Interviewer: The target is the methylated-DNA-[protein]-cysteine S-methyltransferase DNA binding domain-containing protein from the Terrabacteria group: MADKGFFGRVYDVVRQVPRGRVATYGQVAAMTGEPRRARYVGFAMHQSPGMAGGVPCHRIVFADGRLAPGFAFGGPDAQRDLLEGEGVGFLPDGRVDLAHFRWEA

The starting antibody Fv is: VH: EVQLVQSGAEVKKPGSSVKVSCKASGYDITELATHWVRQAPGQGLEWIGSILPGWDFTKYNQKFKDRATLTVDKSTSTAYMELSSLRSEDTAVYYCARGEFEDMIFKLDVWGQGTLVTVSS VL: DIQMTQSPSSVSASVGDRVTITCKASQSVDNNLAWYQQKPGKSPKLLIYKASNLQSGVPSRFSDSGSGTDFTLTISSLQPEDFATYFCQQWLFVVYTFGGGTKVEIK

Where do they meet?

Designer: The VH loops cover a helical face of the target that includes F6, F7, R39, Y40, F43, H46 and Q47. CDR-H3 and the VL loops also reach the target loop around P69 to G75. Numbering is sequential along each chain, and residues without a VH or VL label are the target's. All structures and binding effects here are computed predictions, not measurements.

Interviewer: Would VH W55N with VH D103W count as affinity maturation?

Designer: No, predicted affinity erodes badly. VH W55 originally lies against target F6, F7, E34, R37 and Y40, while VH D103 only grazes F62 and P69. The variant has no reliable binding arrangement. Losing a broad aromatic surface could be responsible, as could adding bulk in CDR-H3.

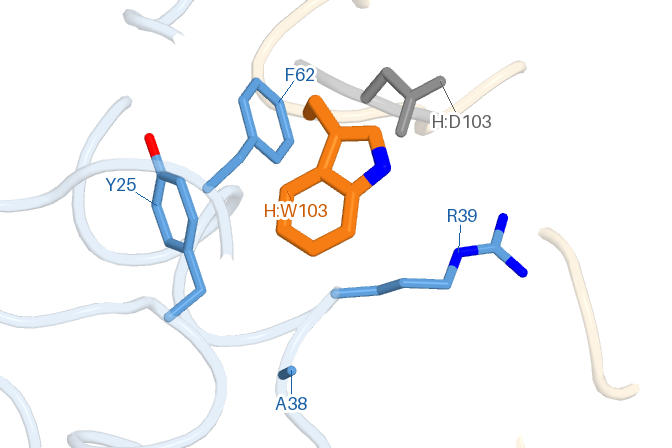
VH D103W near target Y25, A38, R39 and F62, with the old side chain gray, the new one orange and the target's residues blue. These views use one predicted model apiece and draw its polar contacts as dashes; the text follows the consensus of the predictions, so the two can differ.

Interviewer: True or false: VH F57Y strengthens binding.

Designer: False; predicted binding gets far weaker. VH F57, in CDR-H2, nestles against target F7, F43 and Q47, and with tyrosine the complex cannot be placed confidently. The only addition is a hydroxyl, so I infer that this spot lacks room or a hydrogen-bond partner for it.

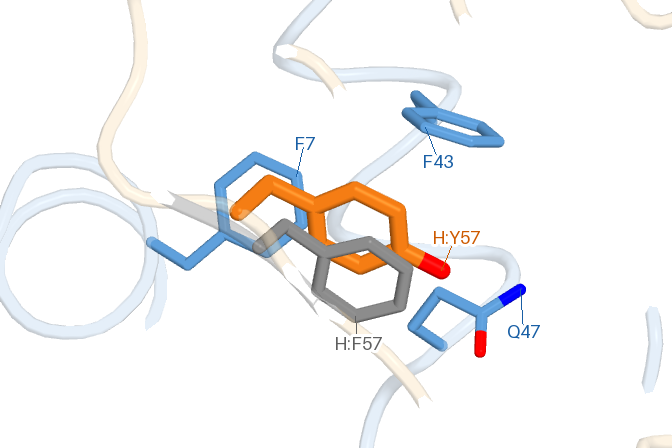
VH F57Y beside target F7, F43 and Q47.

Interviewer: Would VL K50L outcompete the starting design?

Designer: Yes, it is predicted to, and it becomes the working design. VL K50, in CDR-L2, touches target P69 and hydrogen-bonds to its backbone. Leucine gives up the bond but keeps the packing. A nonpolar side chain may suit the proline ring better, avoiding the cost of pulling water away from a charge.

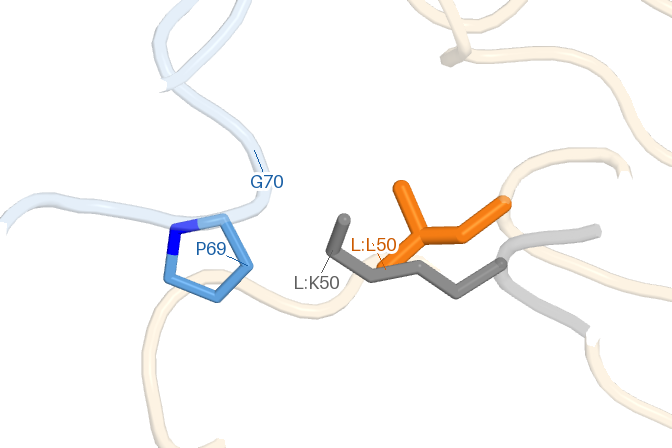
VL K50L beside target P69 and G70.

Interviewer: Should I expect VH A33D to boost binding?

Designer: No, expect a steep decline. The small methyl group of VH A33, in CDR-H1, rests on target F43. Aspartate yields no trustworthy complex, perhaps because it pushes a larger, charged group against a hydrophobic ring.

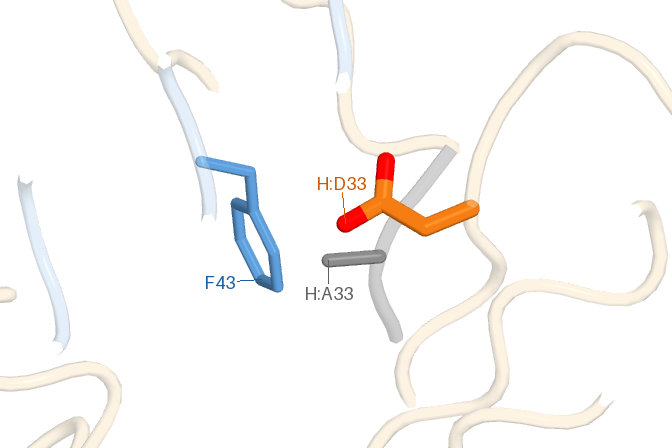
VH A33D beside target F43.

Interviewer: Which direction does affinity move with VH E31D?

Designer: Nowhere; predicted affinity stays about level, so glutamate remains. The shorter aspartate keeps the backbone-mediated hydrogen bonds with target R39 and Y40 but loses the salt bridge to R39. Meanwhile, VH K59 gains a hydrogen bond to Q47. Either that compensates, or the salt bridge contributes little.

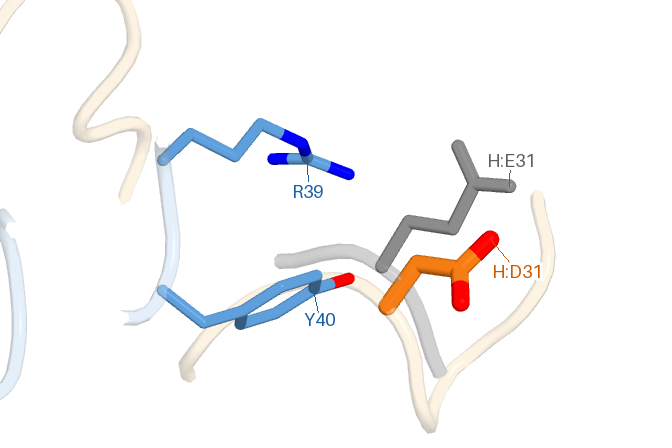
VH E31D beside target R39 and Y40.

Interviewer: Could VH F57R weaken the interaction?

Designer: Yes, it is predicted to weaken it severely. The phenyl ring that meets target F7, F43 and Q47 becomes a long, positively charged chain, and no convincing complex emerges. That largely aromatic patch probably cannot satisfy a buried charge.

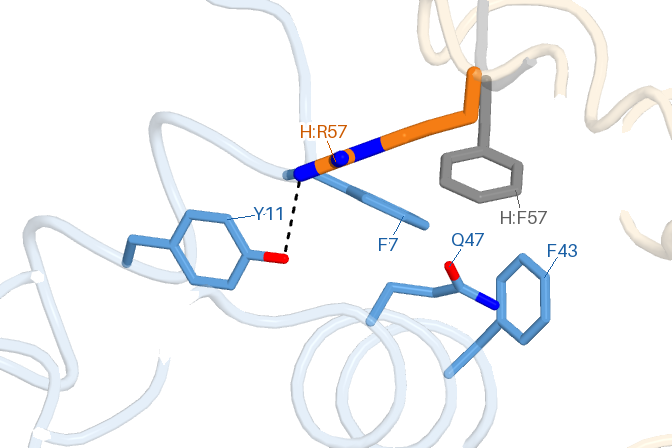
VH F57R among target F7, Y11, F43 and Q47.

Interviewer: Would VH E31N with VH F101R mature affinity?

Designer: No, modelled affinity falls sharply, and the binding geometry becomes uncertain. The pair removes both the acid paired with target R39 and the CDR-H3 ring lying on R39, Y40 and F43. A new positive charge near R39 could be repelled, though I cannot separate the two changes.

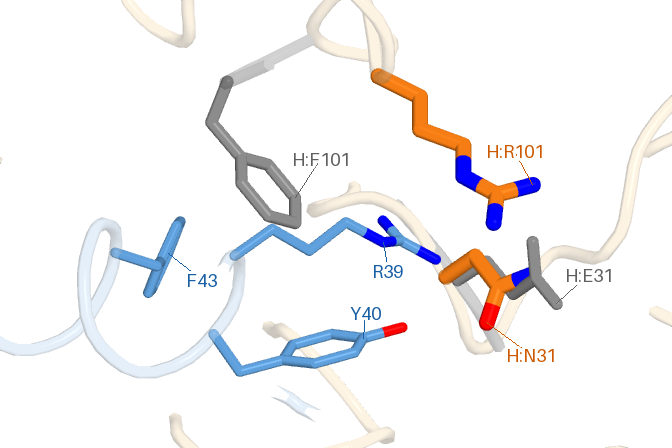
VH F101R and VH E31N, laid onto the earlier design's pose, near target R39, Y40 and F43.

Interviewer: True or false: VH D103Q with VL L50F strengthens binding.

Designer: False; computed binding gets weaker. VH Q103 sits more closely against target F62 and P69 and makes a backbone hydrogen bond with G70, while VL F50 covers G70 as well as P69. However, VH M104 loses its own G70 bond and its F62 contact, and VH F101 trades Y40 for G42. The local gains may come at their neighbours' expense.

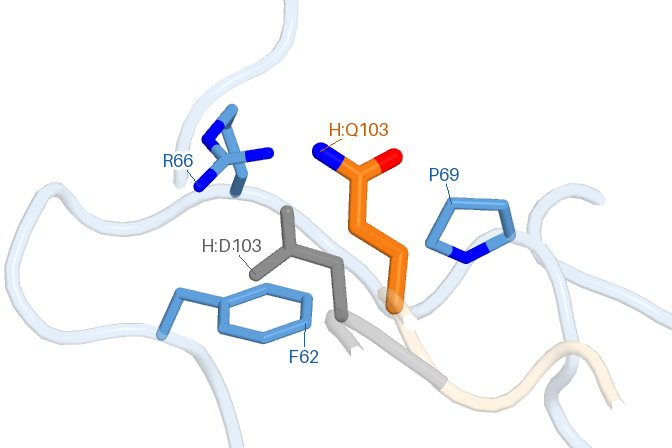
VH D103Q near target F62, R66 and P69.

Interviewer: Would VH L32Y outcompete the working design?

Designer: Plausibly not; the predictions look evenly matched, and leucine stays. VH L32 only brushes target R39, and tyrosine finds no lasting contact. Nearby, VH E31 changes how it hydrogen-bonds to Y40, and VH E102 gains a salt bridge to R39, without a clear net benefit. The position seems peripheral.

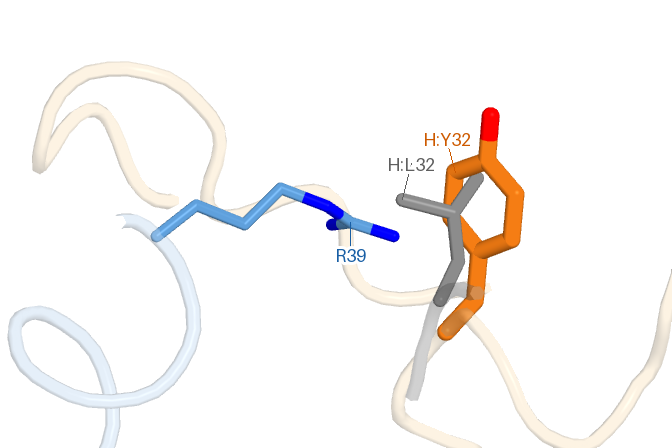
VH L32Y near target R39.

Interviewer: Should I expect a boost from VH F57M?

Designer: No, expect a large decline, with no dependable bound structure. Methionine is hydrophobic, but it is flexible and lacks a flat face. Taken with tyrosine and arginine, this suggests that target F7, F43 and Q47 favor the particular shape of a plain phenyl ring.

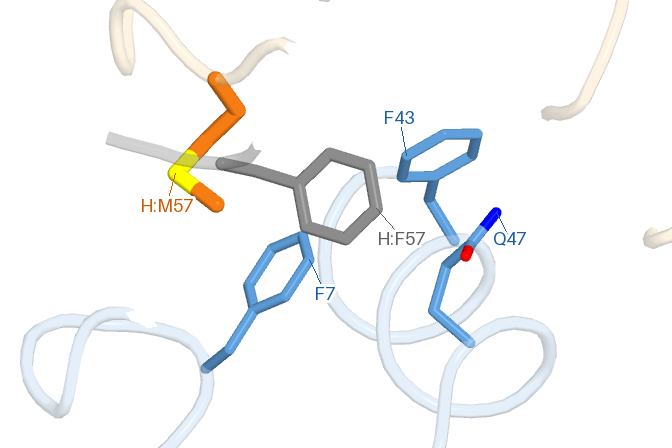
VH F57M beside target F7, F43 and Q47.

Interviewer: Which way does affinity move with VH D103W and VL D30L?

Designer: Far downward, in the prediction. VH W103 leans on target F62, and VL L30 meets F73 and G74 where aspartate meets G74 and G75. VH M104 loses A68 and its backbone bond to G70. As in the glutamine design, extra bulk at VH 103 may disturb its neighbour, but the VL change could also contribute.

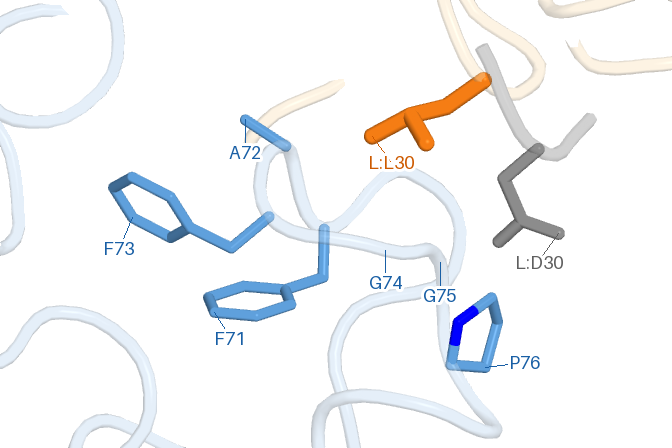
VL D30L along target residues F71 to P76.

Interviewer: Could VH M104L with VH F106S weaken the interaction?

Designer: Yes, a major loss is predicted, and the antibody has no credible placement. In the working design, VH M104 reaches target G42, F62, A68 and G70, while VH F106 presses on F43 and H46. Branched leucine may fit poorly where methionine threads in, and serine cannot replace a ring's surface. Either could account for the loss.

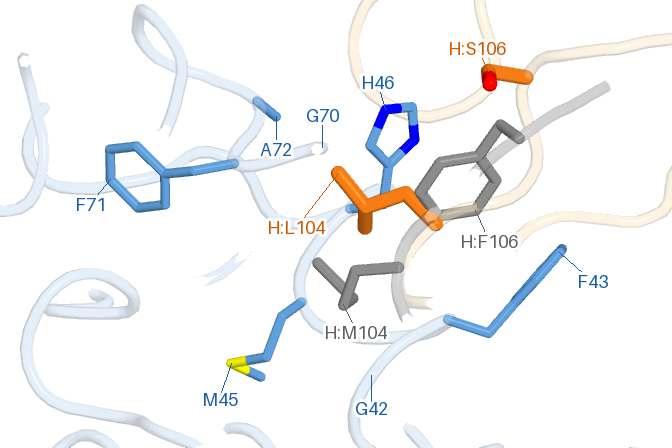
VH M104L and VH F106S, laid onto the earlier design's pose, near target G42, F43, H46 and G70.

Interviewer: Would VH G54Y with VH W55V be affinity-maturing?

Designer: Yes, predicted affinity matures, and both changes enter the working design. VH G54 has no stable contact, whereas tyrosine lies against target R37 and Y40. VH V55 keeps tryptophan's contacts with F6, F7 and Y40 but lets go of E34 and R37, and VH A33 leaves F43. CDR-H2 may fit better with its large ring moved one position along, though the credit belongs to the pair.

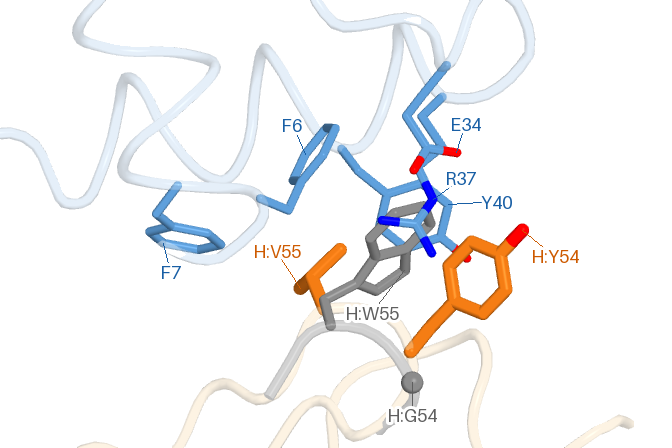
VH W55V and VH G54Y among target F6, F7, E34, R37 and Y40.

Interviewer: True or false: VH F101Y with VL L50I strengthens binding.

Designer: False; modelled binding gets much weaker. VH Y101 holds on to target F43 but loses R39 and Y40. VL I50 touches G70 instead of P69, and VH M104 loses F62. Both changes look conservative, yet an added hydroxyl or a relocated branch may be enough to upset close packing.

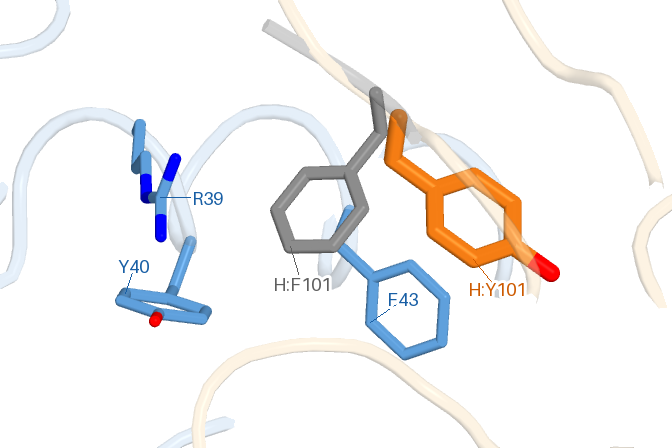
VH F101Y beside target R39, Y40 and F43.

Interviewer: Would a design with VH Y54D and VH F101V outcompete the working design?

Designer: No, it is expected to lose. VH D54 hydrogen-bonds with target Y40 and, through backbone, with R37, but no longer packs against R37. VH V101 retains Y40 and F43 while losing R39. The new polar contacts apparently do not repay the loss of both rings.

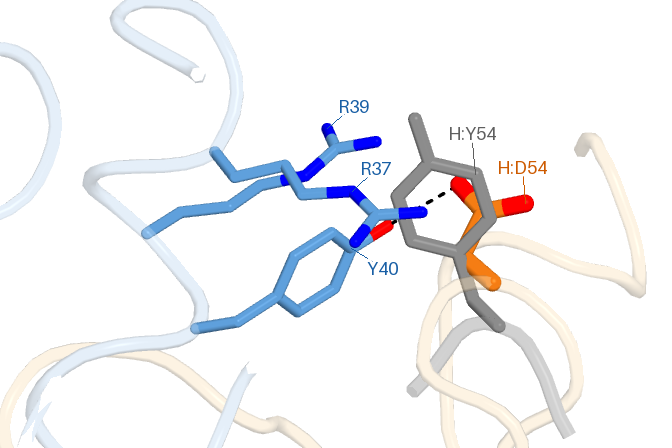
VH Y54D near target R37, R39 and Y40.

Interviewer: Should I expect VL D30G with VL W91D to boost binding?

Designer: Yes, a boost is predicted, and the working design takes both. VL D30 touches target G75 and P76 and bonds to the backbone of D77, but sits near that residue's negative charge. Glycine merely skims G74. VL D91 preserves tryptophan's backbone-mediated bond with H46. VL N31 gains a bond to the P69 backbone, and VH M104 shifts from A68 and G70 to P69. Relief of charge repulsion is a plausible reason, although neither change appears alone.

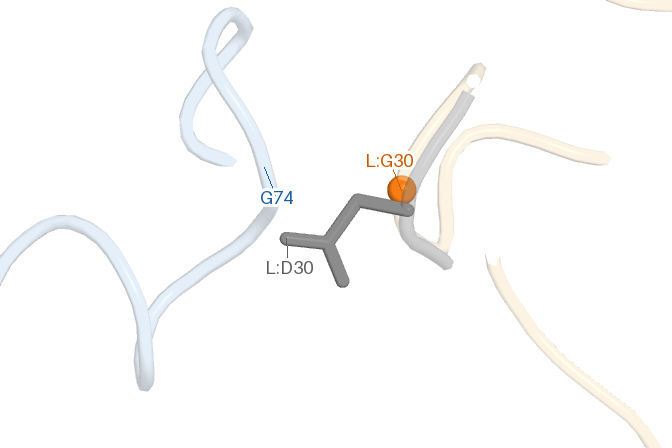
VL D30G near target G74, with the old binder laid onto the new pose.

Interviewer: Where does affinity go with VH Y54E and VL N32T?

Designer: It stays about put in the prediction, so neither is kept. VH E54 replaces tyrosine's packing on target R37 with a salt bridge and still touches Y40. VL T32 loses asparagine's hydrogen bond to the G70 backbone, and VH E102 loses its salt bridge with R39. Gains and losses may cancel.

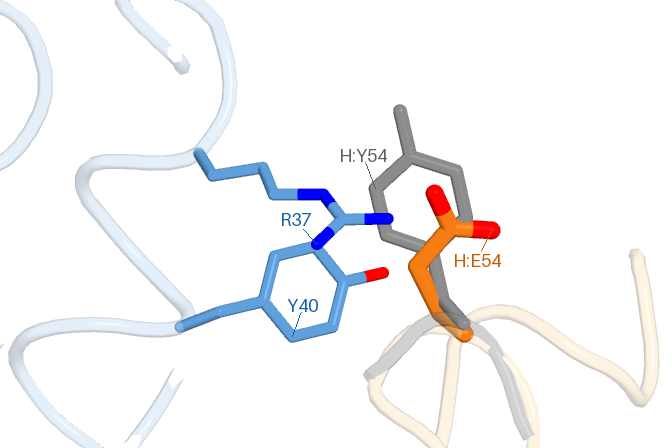
VH Y54E beside target R37 and Y40.

Interviewer: Could VH Y54N with VH F101S weaken the interaction?

Designer: Yes, weakening is predicted. VH N54 hydrogen-bonds to target Y40 and keeps the backbone-mediated bond with R37, but gives up packing there. VH S101 makes no consistent contact where phenylalanine spans R39, Y40 and F43. I suspect that missing ring matters, though the pairing leaves it unproven.

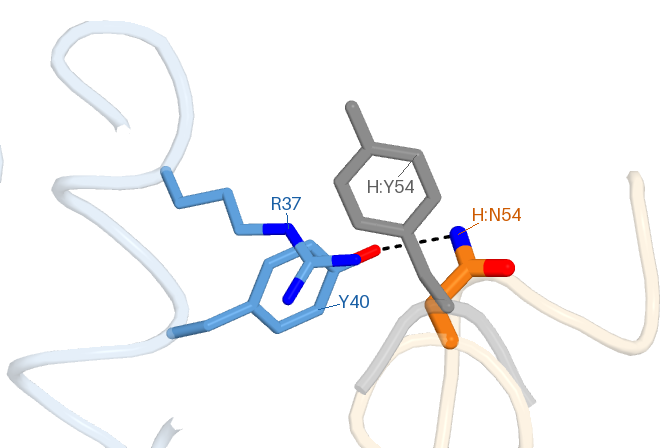
VH Y54N beside target R37 and Y40.

Interviewer: Which design comes out best overall?

Designer: The one carrying VH G54Y, VH W55V, VL D30G, VL K50L and VL W91D. Its predicted binding is far better than the starting design's, and its interface is modelled with confidence.

Its sequence is: VH: EVQLVQSGAEVKKPGSSVKVSCKASGYDITELATHWVRQAPGQGLEWIGSILPYVDFTKYNQKFKDRATLTVDKSTSTAYMELSSLRSEDTAVYYCARGEFEDMIFKLDVWGQGTLVTVSS VL: DIQMTQSPSSVSASVGDRVTITCKASQSVGNNLAWYQQKPGKSPKLLIYLASNLQSGVPSRFSDSGSGTDFTLTISSLQPEDFATYFCQQDLFVVYTFGGGTKVEIK

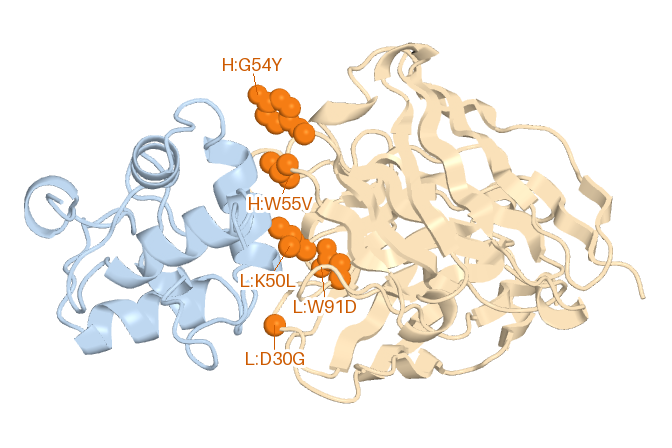
The whole final complex, with the target pale blue, the binder pale orange and side chains that differ from the start as orange spheres.

Interviewer: What does this target want from a binder?

Designer: The predictions favor closely fitted hydrophobic groups on target F7, Y40 and F43. The clearest case is phenylalanine at VH 57, where tyrosine, arginine and methionine each fare far worse. They also favor keeping VH F101, VH M104 and VH F106, although that evidence comes from paired changes. Tyrosine at VH 54 with valine at VH 55 suits the patch around R37 and Y40, and glutamate at VH 54 appears tolerable.

Along the target loop, they favor leucine at VL 50 against P69, and glycine at VL 30 together with aspartate at VL 91, which removes an acid near D77 while keeping the bond to H46. VH 31 and VH 32 allow some latitude. They disfavor charge at VH 33 or VH 57 beside F43, and every design that enlarges VH D103 fares worse, even when the new side chain gains contacts of its own.